# Side-chain chemistry at a nanobody interface with a heavy metal transporter

The site on this heavy metal transporter poses a mixed chemical problem. Its largely helical surface sets small hydrophobic side chains among long, charged ones, so a binder must cover the former while accommodating the latter. The binder here is a 121-residue nanobody. All structures and binding outcomes come from computational prediction, and none is measured in an assay.

Target sequence: MVVLDVSGIGCGSCVGKITRAIQALDDNATVSVDRSTGKVSVESSENAEQLRKAVEAVGFPSKISH

Starting nanobody: QVQLVESGGGLVQAGGSLRLSCAASGRSFRIIIMGWFRQAPGKEREFVAVVYGNIDAADYAHSVKGRFTISRDNAKNTVYLQMNSLKPEDTAVYYCAVLLILGGEVTETYWGQGTQVTVSS

Predicted structure:
Amino acid sequence: MVVLDVSGIGCGSCVGKITRAIQALDDNATVSVDRSTGKVSVESSENAEQLRKAVEAVGFPSKISH
Amino acid sequence: QVQLVESGGGLVQAGGSLRLSCAASGRSFRIIIMGWFRQAPGKEREFVAVVYGNIDAADYAHSVKGRFTISRDNAKNTVYLQMNSLKPEDTAVYYCAVLLILGGEVTETYWGQGTQVTVSS
Repeated sequence: MVVLDVSGIGCGSCVGKITRAIQALDDNATVSVDRSTGKVSVESSENAEQLRKAVEAVGFPSKISH
Repeated sequence: QVQLVESGGGLVQAGGSLRLSCAASGRSFRIIIMGWFRQAPGKEREFVAVVYGNIDAADYAHSVKGRFTISRDNAKNTVYLQMNSLKPEDTAVYYCAVLLILGGEVTETYWGQGTQVTVSS
């Protein structure tokens, strides 16, 4: 499971956009967004860096949580 | 190498329309995400609209929903932004953004050079 620290999650529509961006890489991915903490938890066959790039591409700078 | 060519910007009166295009060209790539961002003077770059390579879905910023329509032509690796009912607050440099797989790896986001859209009142 990969966890991303995502900046700027301020609205409900942000969850859908983040989810669809990750699923554009892996359509079987499971995505959970915690808006209060900015943590995005991902179960996917893609590695953390590729998932981070997808989230950034739709306007959300993020870091891999260690 | 992948190159992005943007077109369609310009000056238009409020209530008018413009259509932006962004074509990705190069070899051995597959597009994951294509979209548009914009940056007005003195403001941070903001999301406008995006389409996804795997599904027939689009996402829009709240400020443009109902007025802007994003579409793509997969055969040409081109994304379009139809901008209707333009307002002075839509004035910005519009950037095409593309995430793709090149040589088996997900790239950093490719950004266009930007195209100016100016909406006069």

Numbering runs sequentially along each chain and follows no antibody convention. Each trial is compared with the parent sequence, the best design up to that point.

## CDR2 and its neighbouring loops

Once I33M+V50W+D59E is introduced, the nanobody is predicted to bind far more weakly. In the parent, Ile33 of CDR1 and Val50 of CDR2 both meet target Val58, while Asp59 of CDR2 forms a salt bridge with target Arg20. The larger replacements may crowd this surface, but the variant has no reliable pose and their effects cannot be separated.

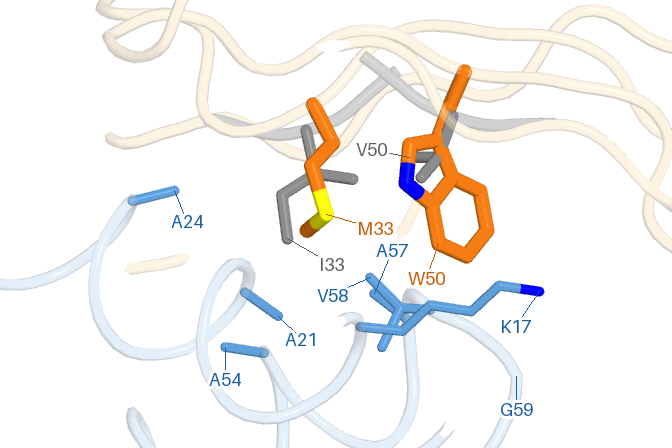
I33M and V50W near target Ala21, Ala24 and Val58, with old side chains in gray, new ones in orange and target residues in blue. Here and below, any dashes link polar atoms that lie close in one sampled model; the discussion ignores those that don't recur across predictions.

Engineered into the parent sequence, I32T+Y52R+L99Y greatly loosens predicted binding. It alters hydrophobic contacts in every CDR: Ile32 with target Ala24 and Leu25, Tyr52 with target Arg20, Ala21 and Ala24, and Leu99 with target Lys53, Ala54 and Ala57. Added polarity may suit these surfaces poorly, although no dependable complex emerges to show how.

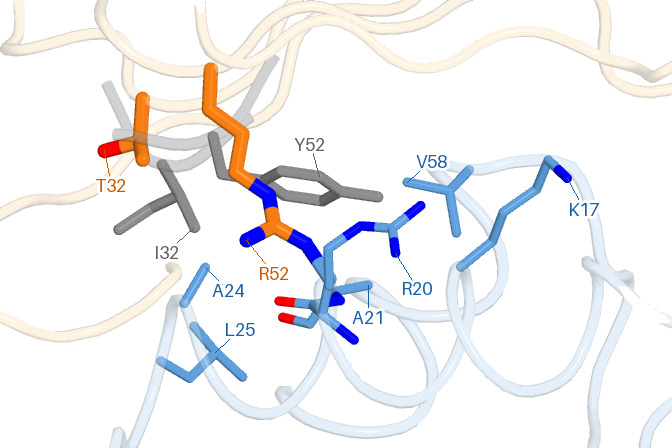
Y52R and I32T beside target Arg20, Ala21, Ala24 and Leu25.

What I55L does to predicted binding is leave it essentially as is. Either isomer at this CDR2 position rests against target Arg20, suggesting that the exact branching matters little.

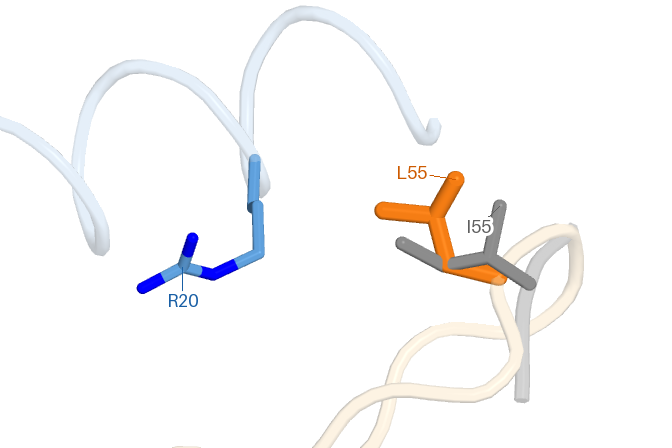
I55L beside target Arg20.

With T107S introduced, the nanobody is predicted to bind neither more tightly nor more weakly. Threonine and serine at this CDR3 position both merely graze target Lys53, so the lost methyl group probably has little to do.

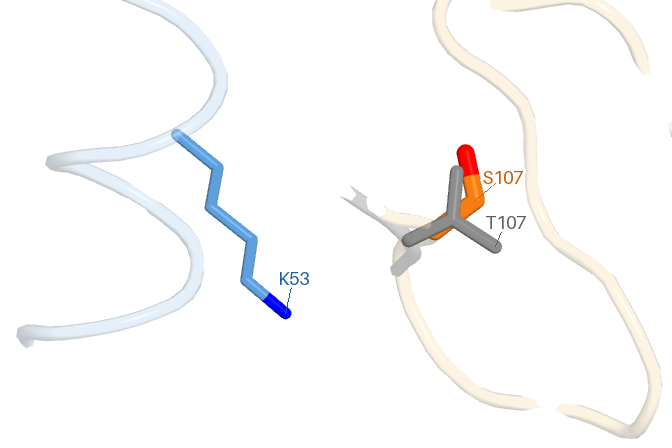
T107S beside target Lys53.

Placed in the parent sequence, Y52A sharply loosens predicted binding. Removing the CDR2 ring that covers target Arg20, Ala21 and Ala24 leaves no trustworthy pose. This substitution stands alone, so it implicates Tyr52 directly: a broad ring can plausibly cover small alanines and an arginine's aliphatic stem as a methyl group cannot.

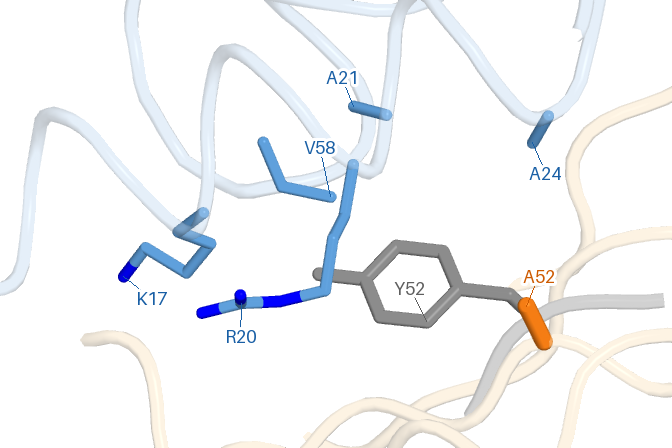
Y52A, laid onto the earlier design's pose, near target Arg20, Ala21 and Ala24.

The predicted effect of Y52E+I55Y is to weaken binding greatly. Both CDR2 residues originally contact target Arg20, and the variant cannot be placed with confidence. Glutamate might complement that arginine, but losing the Tyr52 ring probably costs more; the share of Tyr55 is unknown.

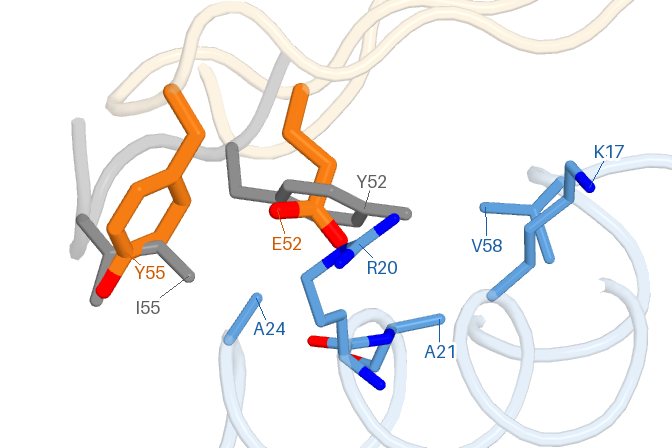
Y52E and I55Y near target Arg20, Ala21 and Ala24.

## CDR3 and the hydrophobic centre

Once T109S is introduced, the nanobody becomes a weaker binder in the prediction. This CDR3 position only brushes target Ala57 before and after, which does not explain the decline. Elsewhere, framework Phe37 loses target Val58, hinting at a shift in packing, although binder Glu108 also escapes a like-charge approach to target Glu56.

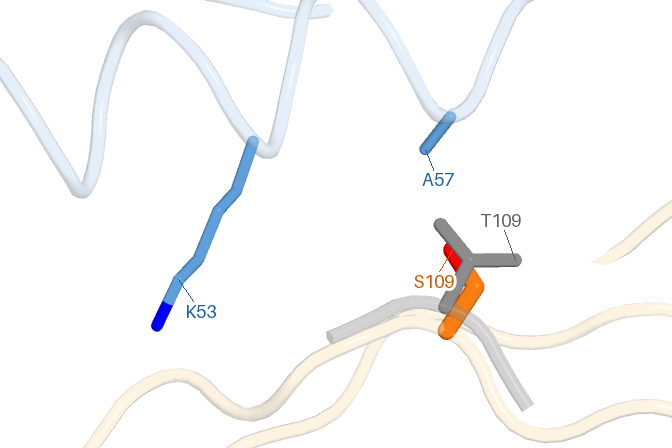
T109S near target Lys53 and Ala57.

Engineered into the parent sequence, I101R tightens predicted binding. Ile101 of CDR3 has no persistent contact, whereas arginine forms a salt bridge with target Glu46. Its length and charge apparently bring an acidic loop within reach, and Arg101 is carried forward.

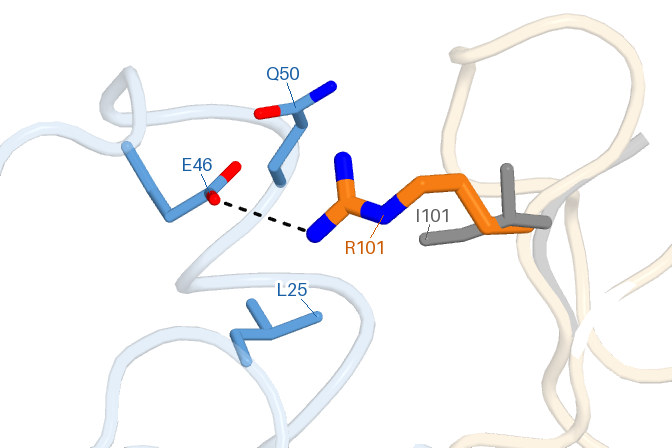
I101R near target Leu25, Glu46 and Gln50.

What I33F does to predicted binding is leave it about the same. Ile33 of CDR1 meets target Ala21, Ala54 and Val58, and phenylalanine adds Ala24 and Ala57. Binder Glu105 gains a hydrogen bond to target Gln50, but binder Tyr52 loses target Ala24 and binder Leu99 loses target Lys53. These changes may cancel, and Ile33 stays.

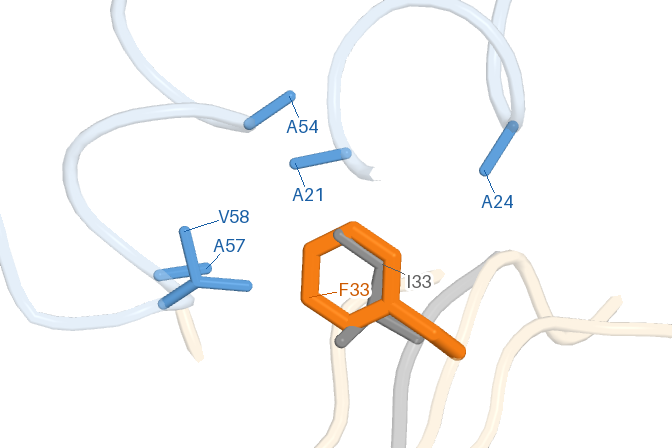
I33F among target Ala21, Ala24, Ala54, Ala57 and Val58.

With G53I+L102I+T107S introduced, the nanobody is predicted to bind more tightly, and all three are retained. Positions 53 in CDR2 and 102 in CDR3 make no lasting contact before or after, and Ser107 still skims target Lys53.

The benefit may be indirect, and no one substitution can be credited. Binder Ile33 exchanges target Ala54 for Ala24, binder Tyr52 gains target Val58, and binder Ile55 gains target Gln23, while binder Asn54 loses its hydrogen bond to the Gln23 backbone.

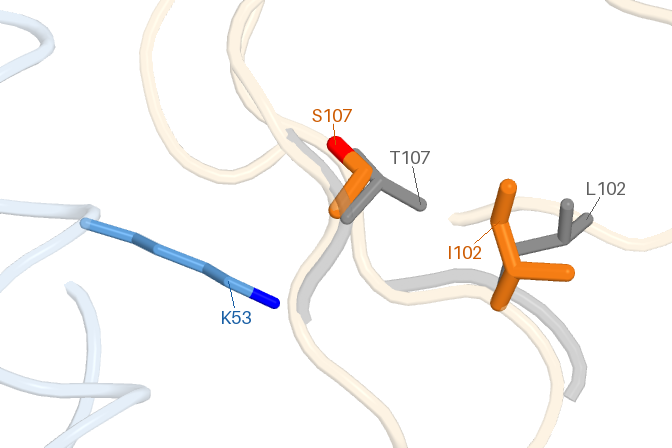
T107S and L102I, with target Lys53.

## The helical face opposite CDR1 and CDR2

Built into the parent sequence, D59G loosens predicted binding. Asp59 of CDR2 lies against target Lys17 and pairs with Arg20, whereas glycine keeps neither contact. A new hydrogen bond from binder Tyr52 to the target Lys17 backbone apparently fails to compensate.

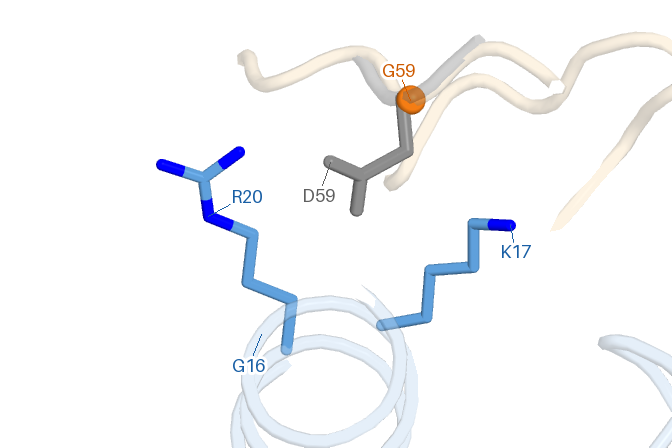
D59G near target Gly16, Lys17 and Arg20.

The predicted effect of I32W+Y52I+N54H is to weaken binding severely, with no credible pose remaining. All three original CDR1 and CDR2 residues contact target Ala24, with Asn54 hydrogen-bonding to its backbone. The result fits a need for the Tyr52 ring, although tryptophan or histidine could also obstruct the fit.

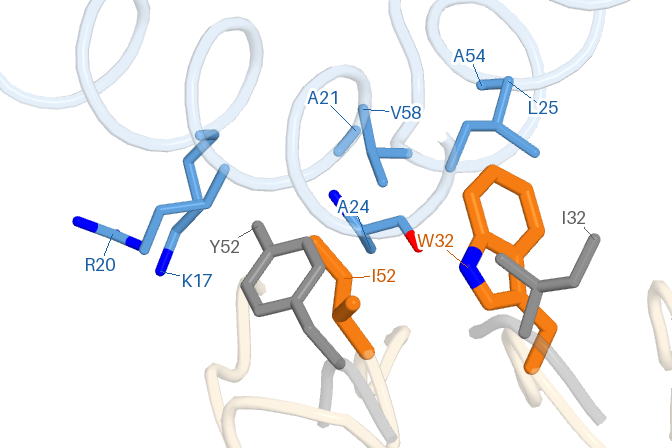
Y52I and I32W near target Arg20, Ala21, Ala24, Leu25 and Val58.

Once I33Y+G104M is introduced, the nanobody is predicted to be a far weaker binder. Tyr33 of CDR1 gives up target Ala24, reaches Ala54 and Ala57, and hydrogen-bonds to the backbones of Ala54 and Val58. In CDR3, Gly104 has a backbone hydrogen bond to target Gln50, which Met104 hardly reaches.

Binder Tyr52 also loses target Val58, and binder Leu99 loses target Lys53. Either a buried hydroxyl or the loss of glycine's flexibility could be responsible.

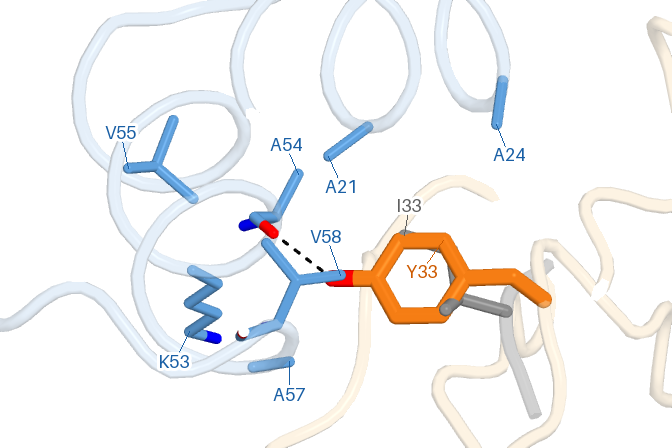
I33Y among target Ala21, Ala24, Ala54, Ala57 and Val58.

Engineered into the parent sequence, I33F+V50R+T109D greatly loosens predicted binding. Phe33 keeps target Val58 and gains Ala57 but loses Ala21 and Ala24. Arg50 of CDR2 presses on target Val58, now only grazed by Val50, while Asp109 of CDR3 remains marginal at target Ala57.

Framework Phe37 loses target Val58 and Gly59, and framework Phe47 loses target Lys17. Since I33F alone is tolerated in an earlier parent, the new charges beside hydrophobic surface are the likelier cause.

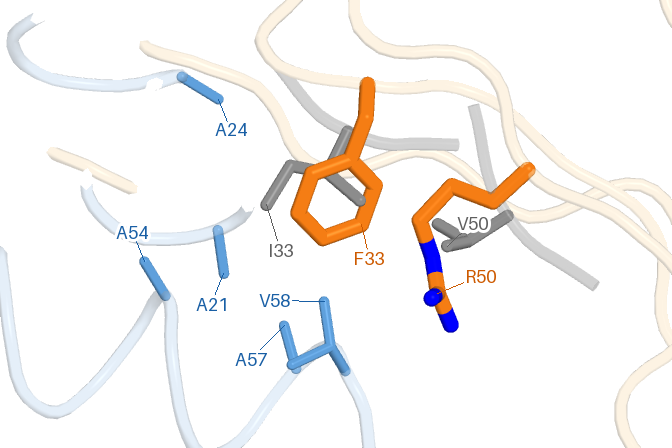
I33F and V50R near target Ala21, Ala24, Ala57 and Val58.

## The polar rim

What I31P+N54K does to predicted binding is strengthen it, and both substitutions are carried forward. Lys54 of CDR2 gives up asparagine's hydrogen bond to the target Ala24 backbone but stays against that residue and forms a salt bridge with target Asp27. This pairing is a plausible cause. Position 31 has no stable contact as either residue, although proline may contribute by stiffening CDR1.

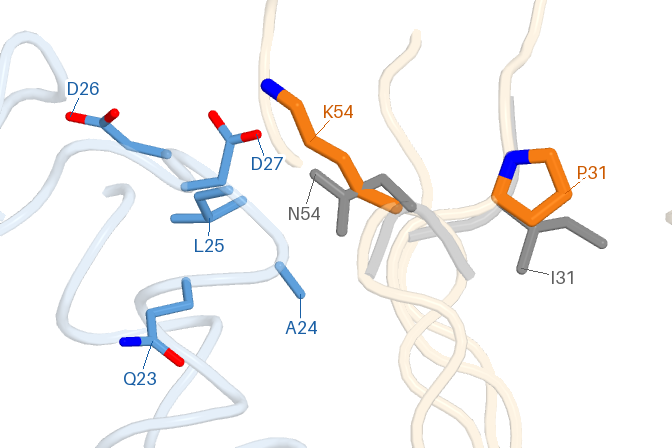
N54K and I31P, with target Ala24, Leu25, Asp26 and Asp27.

With D59I introduced, the nanobody becomes a much weaker binder in the prediction. Isoleucine touches target Lys17 and Arg20 but cannot form the salt bridge, and binder Ile33 loses target Ala24. Taken with the glycine variant, this suggests that the basic patch calls for a negative charge, which bulk cannot replace.

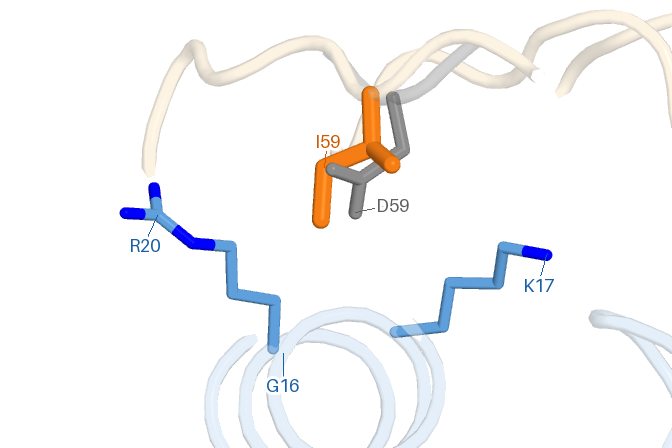
D59I near target Gly16, Lys17 and Arg20.

Placed in the parent sequence, E105N preserves predicted binding. Both side chains at this CDR3 position make only glancing contact with target Gln50, so the charge appears dispensable. The parent keeps Glu105.

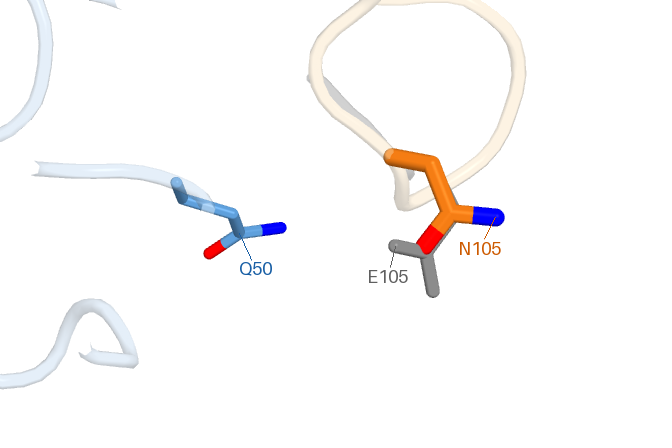
E105N beside target Gln50.

## The assembled interface

The best design carries I31P+G53I+N54K+I101R+L102I+T107S. It is predicted to bind far better than the starting nanobody, with a confidently modelled interface.

Final sequence: QVQLVESGGGLVQAGGSLRLSCAASGRSFRPIIMGWFRQAPGKEREFVAVVYIKIDAADYAHSVKGRFTISRDNAKNTVYLQMNSLKPEDTAVYYCAVLLRIGGEVSETYWGQGTQVTVSS

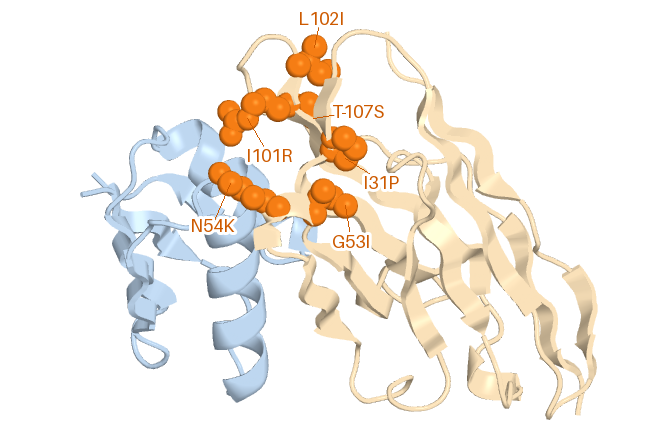
The whole final complex, with the target in pale blue, the binder in pale orange and side chains that differ from the start as orange spheres.

The predictions favor a hydrophobic centre bordered by complementary charges. Binder Tyr52 supplies an aromatic ring over target Arg20, Ala21, Ala24 and Val58. Around it, aliphatic Ile32, Ile33, Val50 and Leu99, with framework Phe37, cover the target's alanines, Leu25 and Val58. Binder Val106 adds packing and a backbone hydrogen bond at target Lys53. Binder position 55 accepts isoleucine or leucine, and position 33 tolerates phenylalanine without gain.

At the rim, the predictions favor aspartate at binder position 59 for target Arg20 and arginine at 101 for target Glu46. Lysine at 54, facing target Asp27, is also favored, though tested only alongside Pro31. Binder Glu108 pairs with target Lys53 but remains near the like charge of target Glu49.

The clearest changes to avoid are truncating binder Tyr52, removing the charge of Asp59 and replacing Thr109 with serine. Combinations that bring charge or several bulky residues into the centre are also disfavored, although their individual substitutions remain unresolved.